# Fitting a nanobody to an EthD domain-containing protein

The target is an EthD domain-containing protein with this sequence: MPAGSSSVIYPKGSNFNMDYYLNTHMPLAYKSWNQYGLKSWSVVQFPSDAEYCVQAILEWDTEESCQKALQSAETSTVMGDVKNFSDKSPTFLAGKVVGSS

The starting binder is a 124-residue nanobody (VHH): QVQLQESGGGLVQAGGSLRLSCTTSGRTFDISIESWFRQAPGEEREFVGAIGSSIDSTYYADSVKGRFTISRDNAKNTFYLQMNSLKTEDTAVYYCAALEIRKDGGIIEEYDYWGQGTQVTVSS

In silico complex, binder last:
């Protein structure tokens, strides 16, 4: 089964608390979803003039692992935490890894 | 379109029990999470608990853990909130909500469908 990858992308102009995101939210997401096959996360901060300000990149055992995690009750806690670090809603993108180095 | 309707609210004495129902009409097979929220006057809406629609998972807010239970009857397109050992601070309007399955492009912190709410009043 191919690995899965997803991105959580926040639009520019968000009042975004990066310290909370890195030290509280992403650990919460990992704790919530590791049991469903979340392997790792990383966070990209974009320049202030970009269309988006922040991207989380999530690596999953498979694409199906990600879909299972999104259907779990634990996802409600990850969703409910967004208000604590961002005043704008993210976009979620998910897919399978079809190539890598 | 999916529509949600709560029922079962009312007046109950502290220490008592009440069961709320949320019936889905026009339901699609795309629902991933079903949840209960509540809102007391002058307060923000608060998460109560959730159940995964196709996987075996539940999750509860700390304030209700051990007292409230969520269950589902798929044959009736209904999910329930069993509330036991009720306290006056449980007084609120209770809402059910449902989230559609997301593949991409969706907002994951907002539920897609909400009920109109049902009042629960816990008297001392």
């Amino acid at each position: 089964m191919p690995a899965g990858s997803s991105s959580v992308i926040y639009p520019k102009g968000s009042n975004f608390n990066m310290d909370y995101y890195l030290n509280t939210h992403m650990p919460l997401a990992y704790k919530s979803w590791n049991q469903y096959g979340l392997k790792s996360w990383s966070v990209v901060q974009f320049p202030s003039d970009a269309e988006y300000c922040v991207q989380a990149i999530l690596e999953w055992d498979t694409e199906e692992s990600c879909q299972k995690a999104l259907q779990s009750a634990e996802t409600s806690t990850v969703m409910g935490d967004v208000k604590n670090f961002s005043d704008k809603s993210p976009t979620f993108l998910a897919g399978k890894v079809v190539g890598s180095s | 379109q999916v529509q949600l309707q709560e029922s079962g609210g009312g007046l109950v004495q502290a220490g008592g029990s009440l069961r709320l129902s949320c019936t889905t009409s026009g339901r699609t097979f795309d629902i991933s999470i079903e949840s209960w929220f509540r809102q007391a006057p002058g307060e923000e809406r608060e998460f109560v608990g959730a159940i995964g629609s196709s996987i075996d998972s539940t999750y509860y807010a700390d304030s209700v853990k051990g007292r409230f239970t969520i269950s589902r009857d798929n044959a009736k397109n209904t999910f329930y909130l069993q509330m036991n050992s009720l306290k006056t601070e449980d007084t609120a309007v209770y809402y059910c909500a449902a989230l559609e399955i997301r593949k991409d492009g969706g907002i994951i912190e907002e539920y897609d469908y909400w009920g109109q709410g049902t009042q629960v009043t816990v008297s001392s």

Numbering runs sequentially along each chain, without an antibody scheme. The site centres on target residues Gln67 to Met79, a helical stretch interrupted at Ser72, and a nearby strand running from Thr91 to Ala94. The nanobody's CDR1 and CDR2 loops gather around target Gln71 to Thr77, while CDR3 reaches across Met79 to the strand.

All structures and outcomes here are model predictions, and experiments might show something different. Each trial edits the best design so far, called the reference, and is compared with it. Edits carry forward only where stated.

## CDR1 and CDR3 around target Leu70 and Gln71

Trial 1 makes the CDR1 edit I33Y, with which the binder is predicted to bind far less avidly. Binder Ile33 rests against target Ser72 and Thr75, whereas the tyrosine variant cannot be placed reliably on the target. The ring may be too large for this spot.

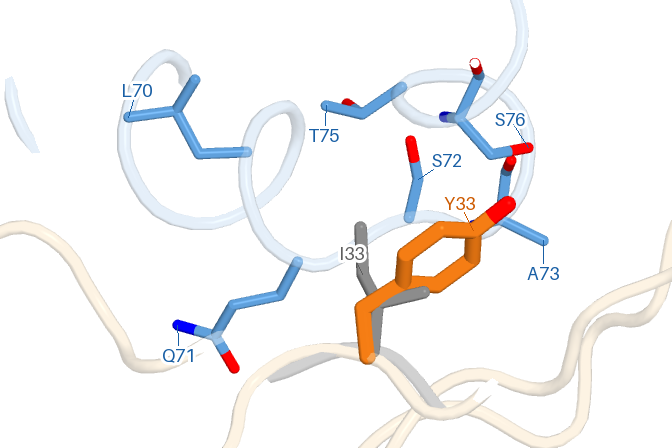
I33Y overlaid on the reference pose near target Ser72 and Thr75, with the old side chain gray, the new one orange and target residues blue. Only one of the repeated predictions is pictured each time, with dashes for its possible hydrogen bonds; a bond that most other predictions lack is treated as absent in the text.

In trial 2, S32N, also in CDR1, yields a much tighter predicted binder and becomes the reference. Binder Ser32 lies against target Gln71, but Asn32 has no lasting partner. The pose shifts: binder Ile31 meets target Leu70 and Gln71, framework Phe47 moves from target Ser76 to Thr77, and binder Ile55 leaves target Tyr36 and Lys68. The benefit therefore seems indirect, perhaps arising from how the loops settle.

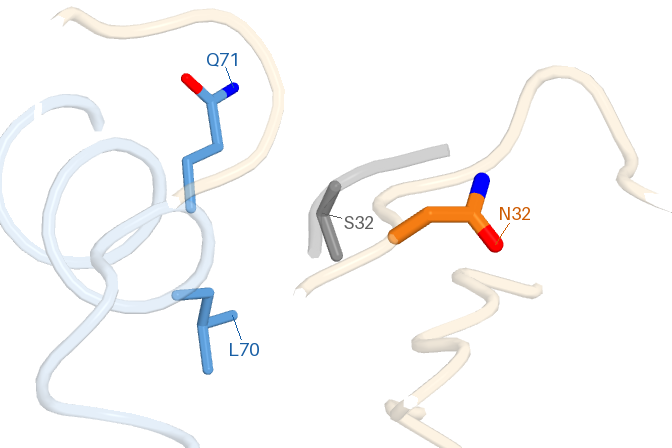
S32N beside target Leu70 and Gln71.

Trial 3 puts I101Y in CDR3, and the binder is expected to bind far worse. In the reference, Ile101 makes a hydrophobic contact with target Leu70. The variant has no dependable pose, so crowding by the ring is only a possible explanation.

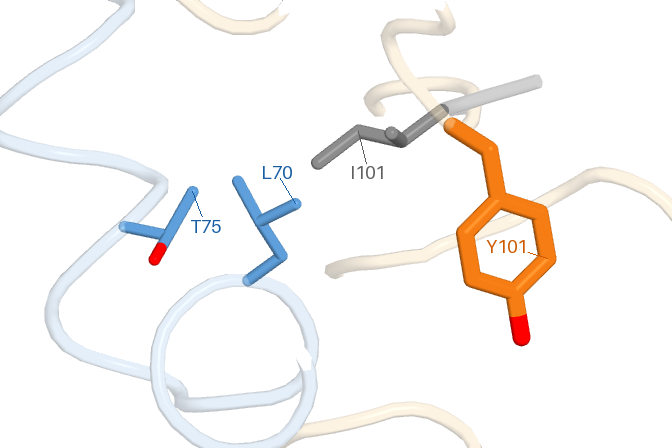
I101Y overlaid near target Leu70 and Thr75.

## The surface from target Gln71 to Met79

Trial 4, I55D in CDR2, takes predicted binding down from the reference. Binder Ile55 covers target Gln71 and Ser72; aspartate only grazes them and Tyr36. Binder Ile31 and Ser53 also lose packing on target Gln71, although Asn32 gains it. A carboxylate is costly to withdraw from water, which may make it a poor replacement for a packing side chain.

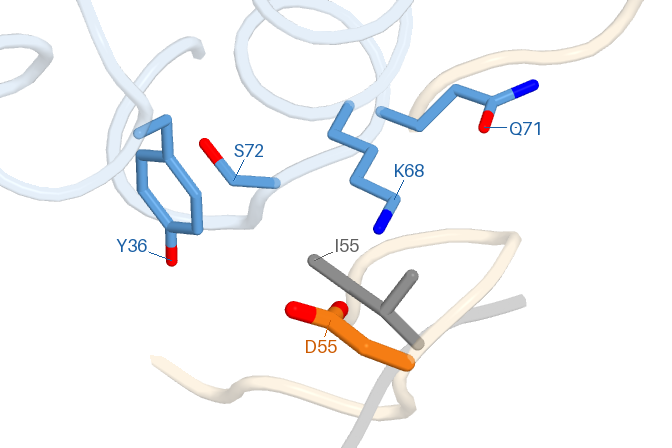
I55D with target Tyr36, Lys68, Gln71 and Ser72.

With S54L, the CDR2 edit of trial 5, the binder is predicted to bind much as before. Binder Ser54 hydrogen-bonds to target Gln71, and leucine leans on that same residue instead. Either the bond contributes little or the packing compensates for it. The reference keeps serine.

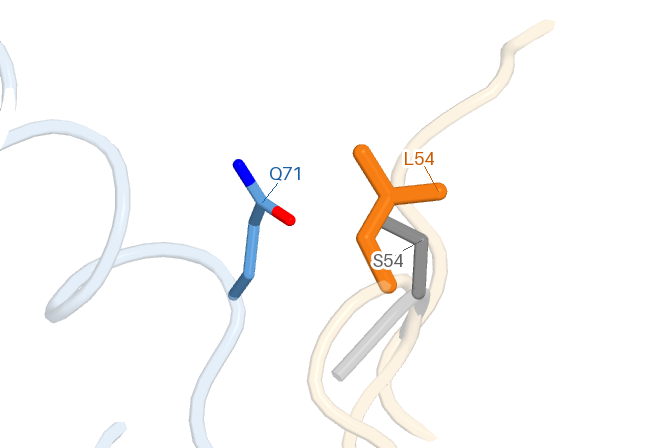
S54L beside target Gln71.

Trial 6 pairs S35H in CDR1 with G52I in CDR2, yielding a far looser predicted binder. Binder Ser35 skims target Ser76, and binder Gly52 just reaches target Gln71, Ser72 and Ala73. Enlarging both leaves no reliable pose. Light contact need not mean spare room, though either edit could be responsible.

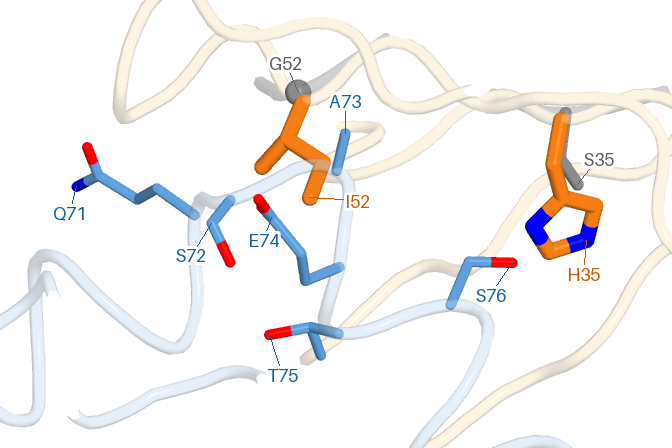
S35H and G52I overlaid near target Gln71 to Ser76.

With CDR2's S57R in place for trial 7, the binder is expected to bind worse. Binder Ser57 hydrogen-bonds to the backbone of target Ala73. Arginine loses that bond and merely brushes target Gln35, Tyr36 and Ala73. A short hydroxyl side chain seems better matched to so close a partner than a long, flexible one.

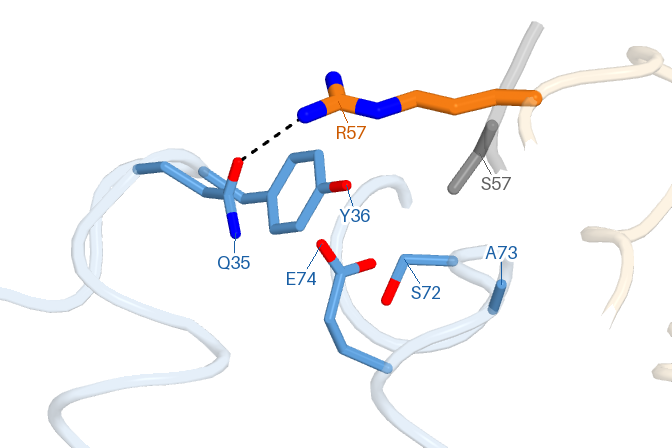
S57R with target Gln35, Tyr36 and Ala73.

Trial 8, L99F in CDR3, sends predicted binding far down. Binder Leu99 sits against target Thr75 and Met79. Phenylalanine keeps Met79 but exchanges Thr75 for Ser76 and Gly80; meanwhile binder Ile101 gains target Met79 and binder Ile31 loses target Leu70. The flat ring may fit less well than a branched chain, but the contacts do not explain so large a drop.

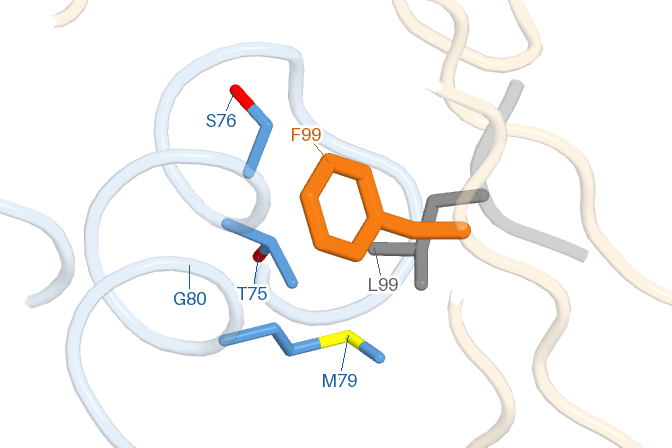
L99F with target Thr75, Ser76, Met79 and Gly80.

In trial 9, G52Y yields a much looser predicted binder. Glycine's light touch on target Gln71 to Ala73 gives way to an uncertain placement of the whole nanobody. This single edit suggests, consistently with trial 6, that CDR2 needs glycine's small size or backbone freedom here.

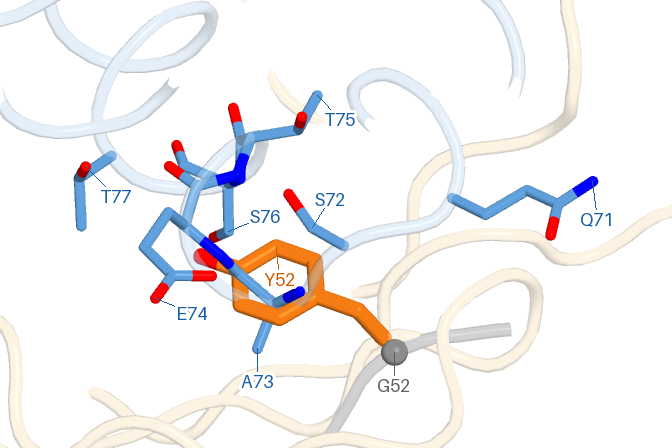
G52Y overlaid near target Gln71 to Thr77.

## The three loops facing target Leu70 to Thr75

Trial 10 installs I101W, and the binder is expected to bind far worse. Tryptophan replaces the isoleucine that meets target Leu70, and no trustworthy pose emerges. Both residues are hydrophobic, so size and shape probably matter, as they appear to with tyrosine.

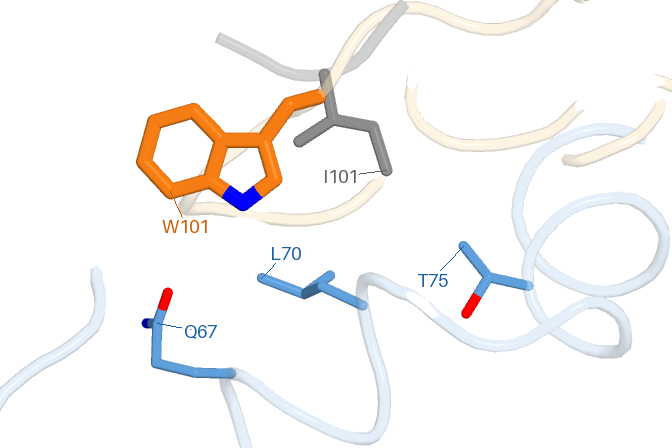
I101W overlaid near target Gln67, Leu70 and Thr75.

Trial 11, I55N, leaves predicted binding below the reference. Like aspartate, asparagine only grazes target Tyr36, Gln71 and Ser72. The pose shifts, bringing binder Asn32 onto target Leu70 and Gln71 in place of Ile31, and parting binder Phe47 from target Thr77. Since asparagine is neutral, lost nonpolar packing explains both edits at this position better than charge does.

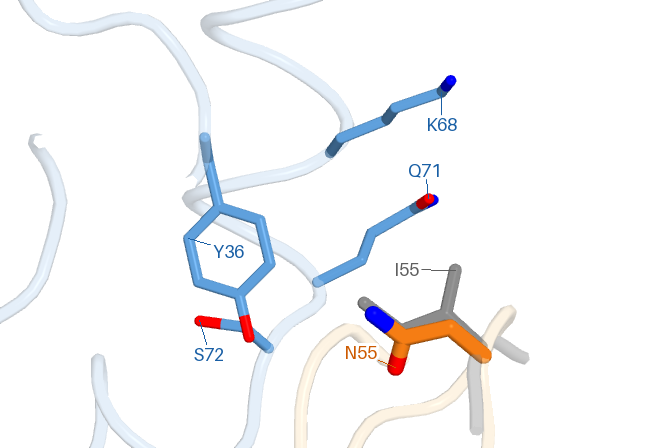
I55N with target Tyr36, Lys68, Gln71 and Ser72.

With D30N and I33V together in trial 12, the binder is predicted to bind less avidly. Binder residue 30 has no stable target contact in either form. Valine, one carbon smaller than Ile33, keeps target Thr75 but loses Gln71. Binder Ile31 and Phe47 lose packing too, while Asn32 and Ile55 gain some. The shortened side chain is a reasonable suspect, but the edits are not separated.

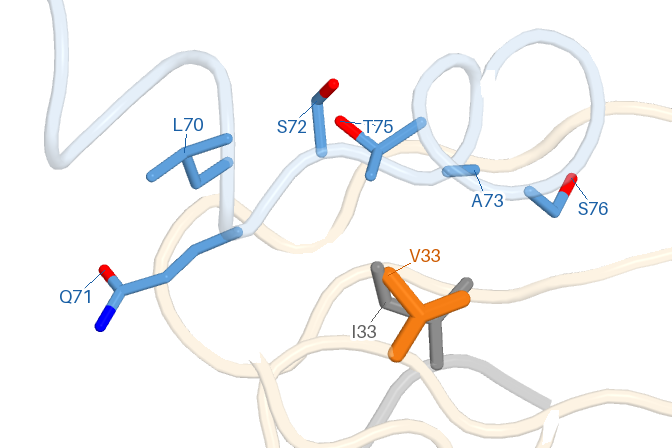
I33V near target Gln71 and Thr75.

Trial 13 combines S57M and I101L, yielding a far looser predicted binder. Methionine lacks the hydroxyl of binder Ser57, the partner of target Ala73, and leucine moves the branch point of the side chain facing target Leu70. Without a credible pose or either edit alone, their shares remain unknown.

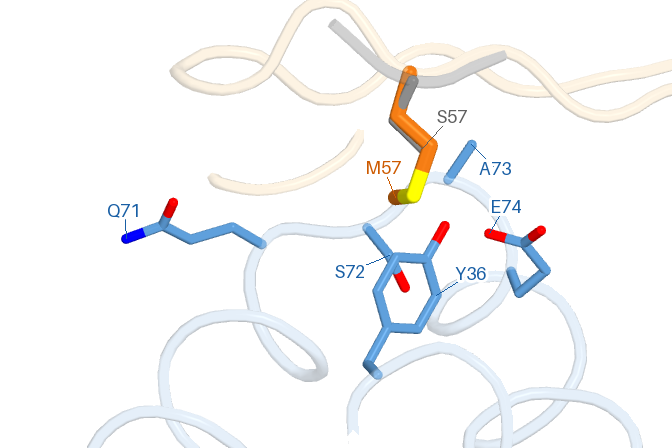
S57M overlaid near target Tyr36 and Ala73.

With I33T in place for trial 14, the binder is expected to bind much worse. The reference's Ile33 spans target Gln71 and Thr75; threonine instead meets Ser72 and Ala73 in a shifted pose, and binder Ile31 and Ser53 lose packing. Threonine branches as isoleucine does but is shorter and more polar, so branching alone appears insufficient.

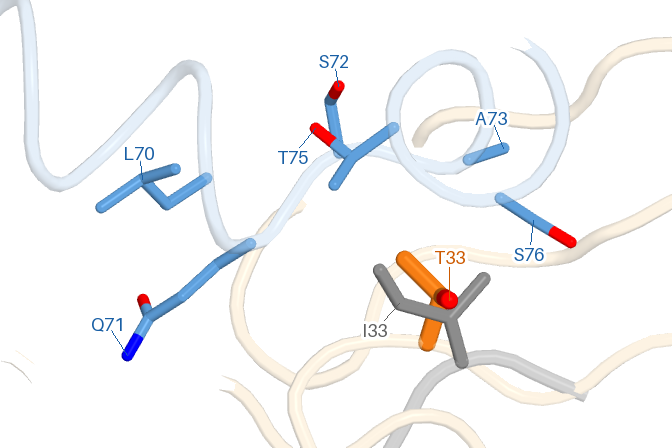
I33T with target Gln71, Ser72, Ala73 and Thr75.

Trial 15, I33S, puts predicted binding far below the reference. Serine scarcely reaches target Ser72 and Ser76. Binder Ile31 and Ser53 again lose packing, and a new hydrogen bond from binder Asn32 to the backbone of target Leu70 does not compensate. Taken with tyrosine, these edits suggest that position 33 needs nonpolar bulk of about isoleucine's size.

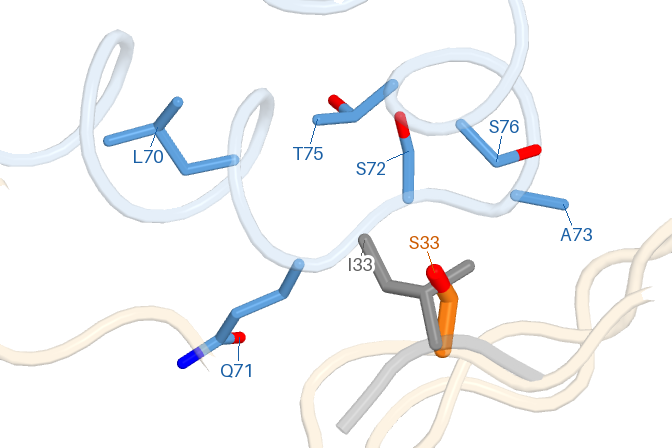
I33S near target Gln71, Ser72, Thr75 and Ser76.

## CDR3 along the target strand, and CDR2 beside target Ala73

With I108W in trial 16, the binder is predicted to bind far less avidly. Binder Ile108 touches target Leu70 and Phe92 and forms a backbone hydrogen bond with Phe92. Tryptophan additionally reaches target Trp33, Met79 and Pro90, but the backbone bond moves to Pro90. Elsewhere, binder Ser53 loses its backbone bond with target Gln71, and binder Ile31 loses its packing. Accommodating the ring may disturb the wider interface, so extra contacts need not mean a better fit.

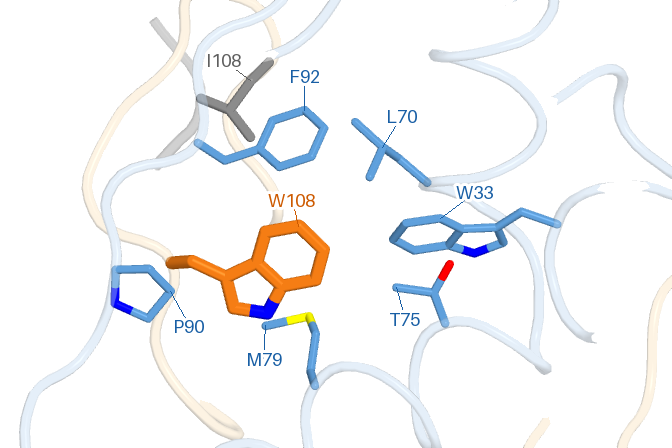
I108W near target Trp33, Pro90 and Phe92, with the old binder overlaid on the new pose.

Trial 17 joins I51Y in CDR2 with I101H and yields a much looser predicted binder. Binder Ile51 lightly touches target Ala73, and binder Ile101 meets target Leu70; the variant has no convincing placement. This agrees with the other rings tried at 101, but the tyrosine at 51 could also contribute.

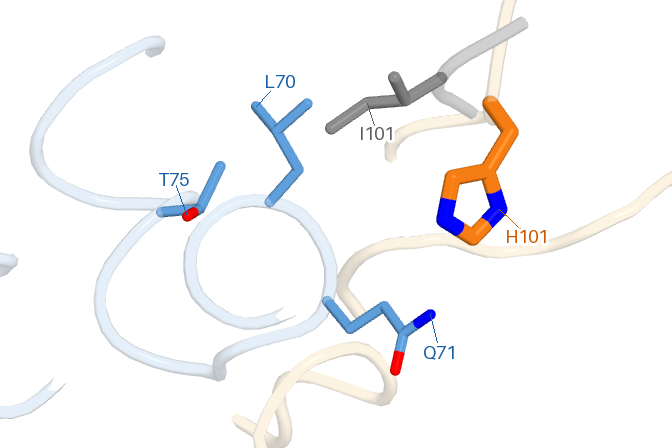
I101H overlaid near target Leu70, Gln71 and Thr75.

With N32A and E110F in place for trial 18, the binder is expected to bind better, and both edits enter the reference. Binder Ala32, like asparagine, has no persistent target contact. In CDR3, Glu110 lies against target Met79, while Phe110 reaches both Met79 and Phe92. An aromatic ring plausibly suits these nonpolar partners better than a carboxylate, although alanine's contribution cannot be separated. The gain comes despite binder Ile31 losing target Leu70.

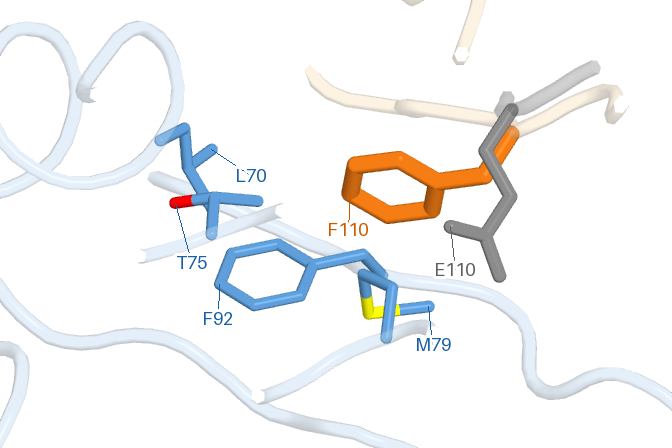
E110F with target Leu70, Thr75, Met79 and Phe92.

Trial 19, I51M, takes predicted binding far down. Both side chains only brush target Ala73, so the direct contact explains little. Elsewhere, binder Tyr59 loses target Glu74, binder Lys103 loses its hydrogen bond to target Gln67, and binder Phe110 loses target Phe92, while binder Ala32 and Phe47 gain contacts. Ile51 may support the binding loops from within the nanobody.

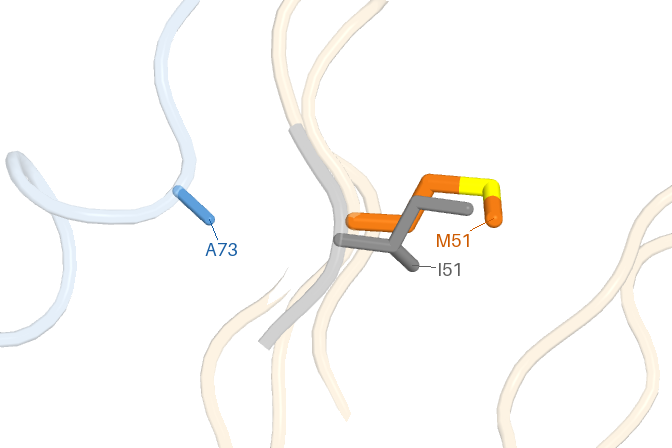
I51M beside target Ala73.

## The interface as a whole

The best design comes from trial 18 and is predicted to bind far better than the start, with a confidently modelled interface. It carries S32A, reached by way of asparagine, and E110F.

Its sequence is: QVQLQESGGGLVQAGGSLRLSCTTSGRTFDIAIESWFRQAPGEEREFVGAIGSSIDSTYYADSVKGRFTISRDNAKNTFYLQMNSLKTEDTAVYYCAALEIRKDGGIIEFYDYWGQGTQVTVSS

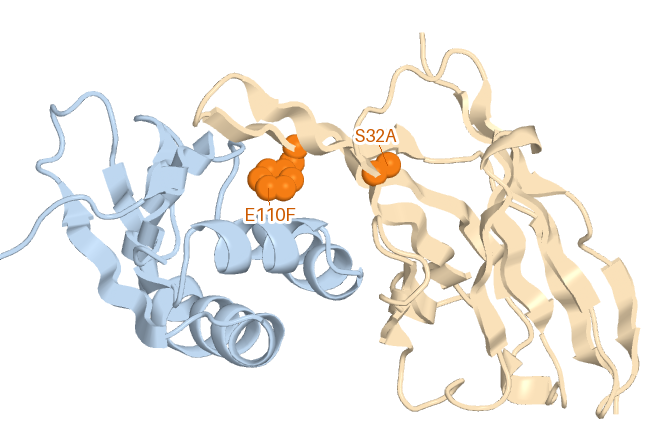
The final complex, with the target pale blue, the binder pale orange and the side chains changed by S32A and E110F as orange spheres.

The predictions favor closely fitting nonpolar side chains over target Leu70, Met79 and Phe92. That means binder Leu99, Ile101 and Ile108, where aromatic replacements fare much worse, and Phe110, whose ring is favored in company with Ala32. Backbone hydrogen bonds from binder Gly106 and Ile108 to target Ala94 and Phe92 hold CDR3 along the strand.

Around target Gln71 to Thr75, they favor isoleucine at binder positions 33 and 55, glycine at 52, and serine at 57 for its bond to the backbone of target Ala73. Binder position 54 accepts serine or leucine. Positions 32 and 51 matter despite little direct contact, with isoleucine preferred at 51. The models argue against polar replacements at 33 and 55, long side chains at 57, and added bulk at 33, 52, 99, 101 or 108.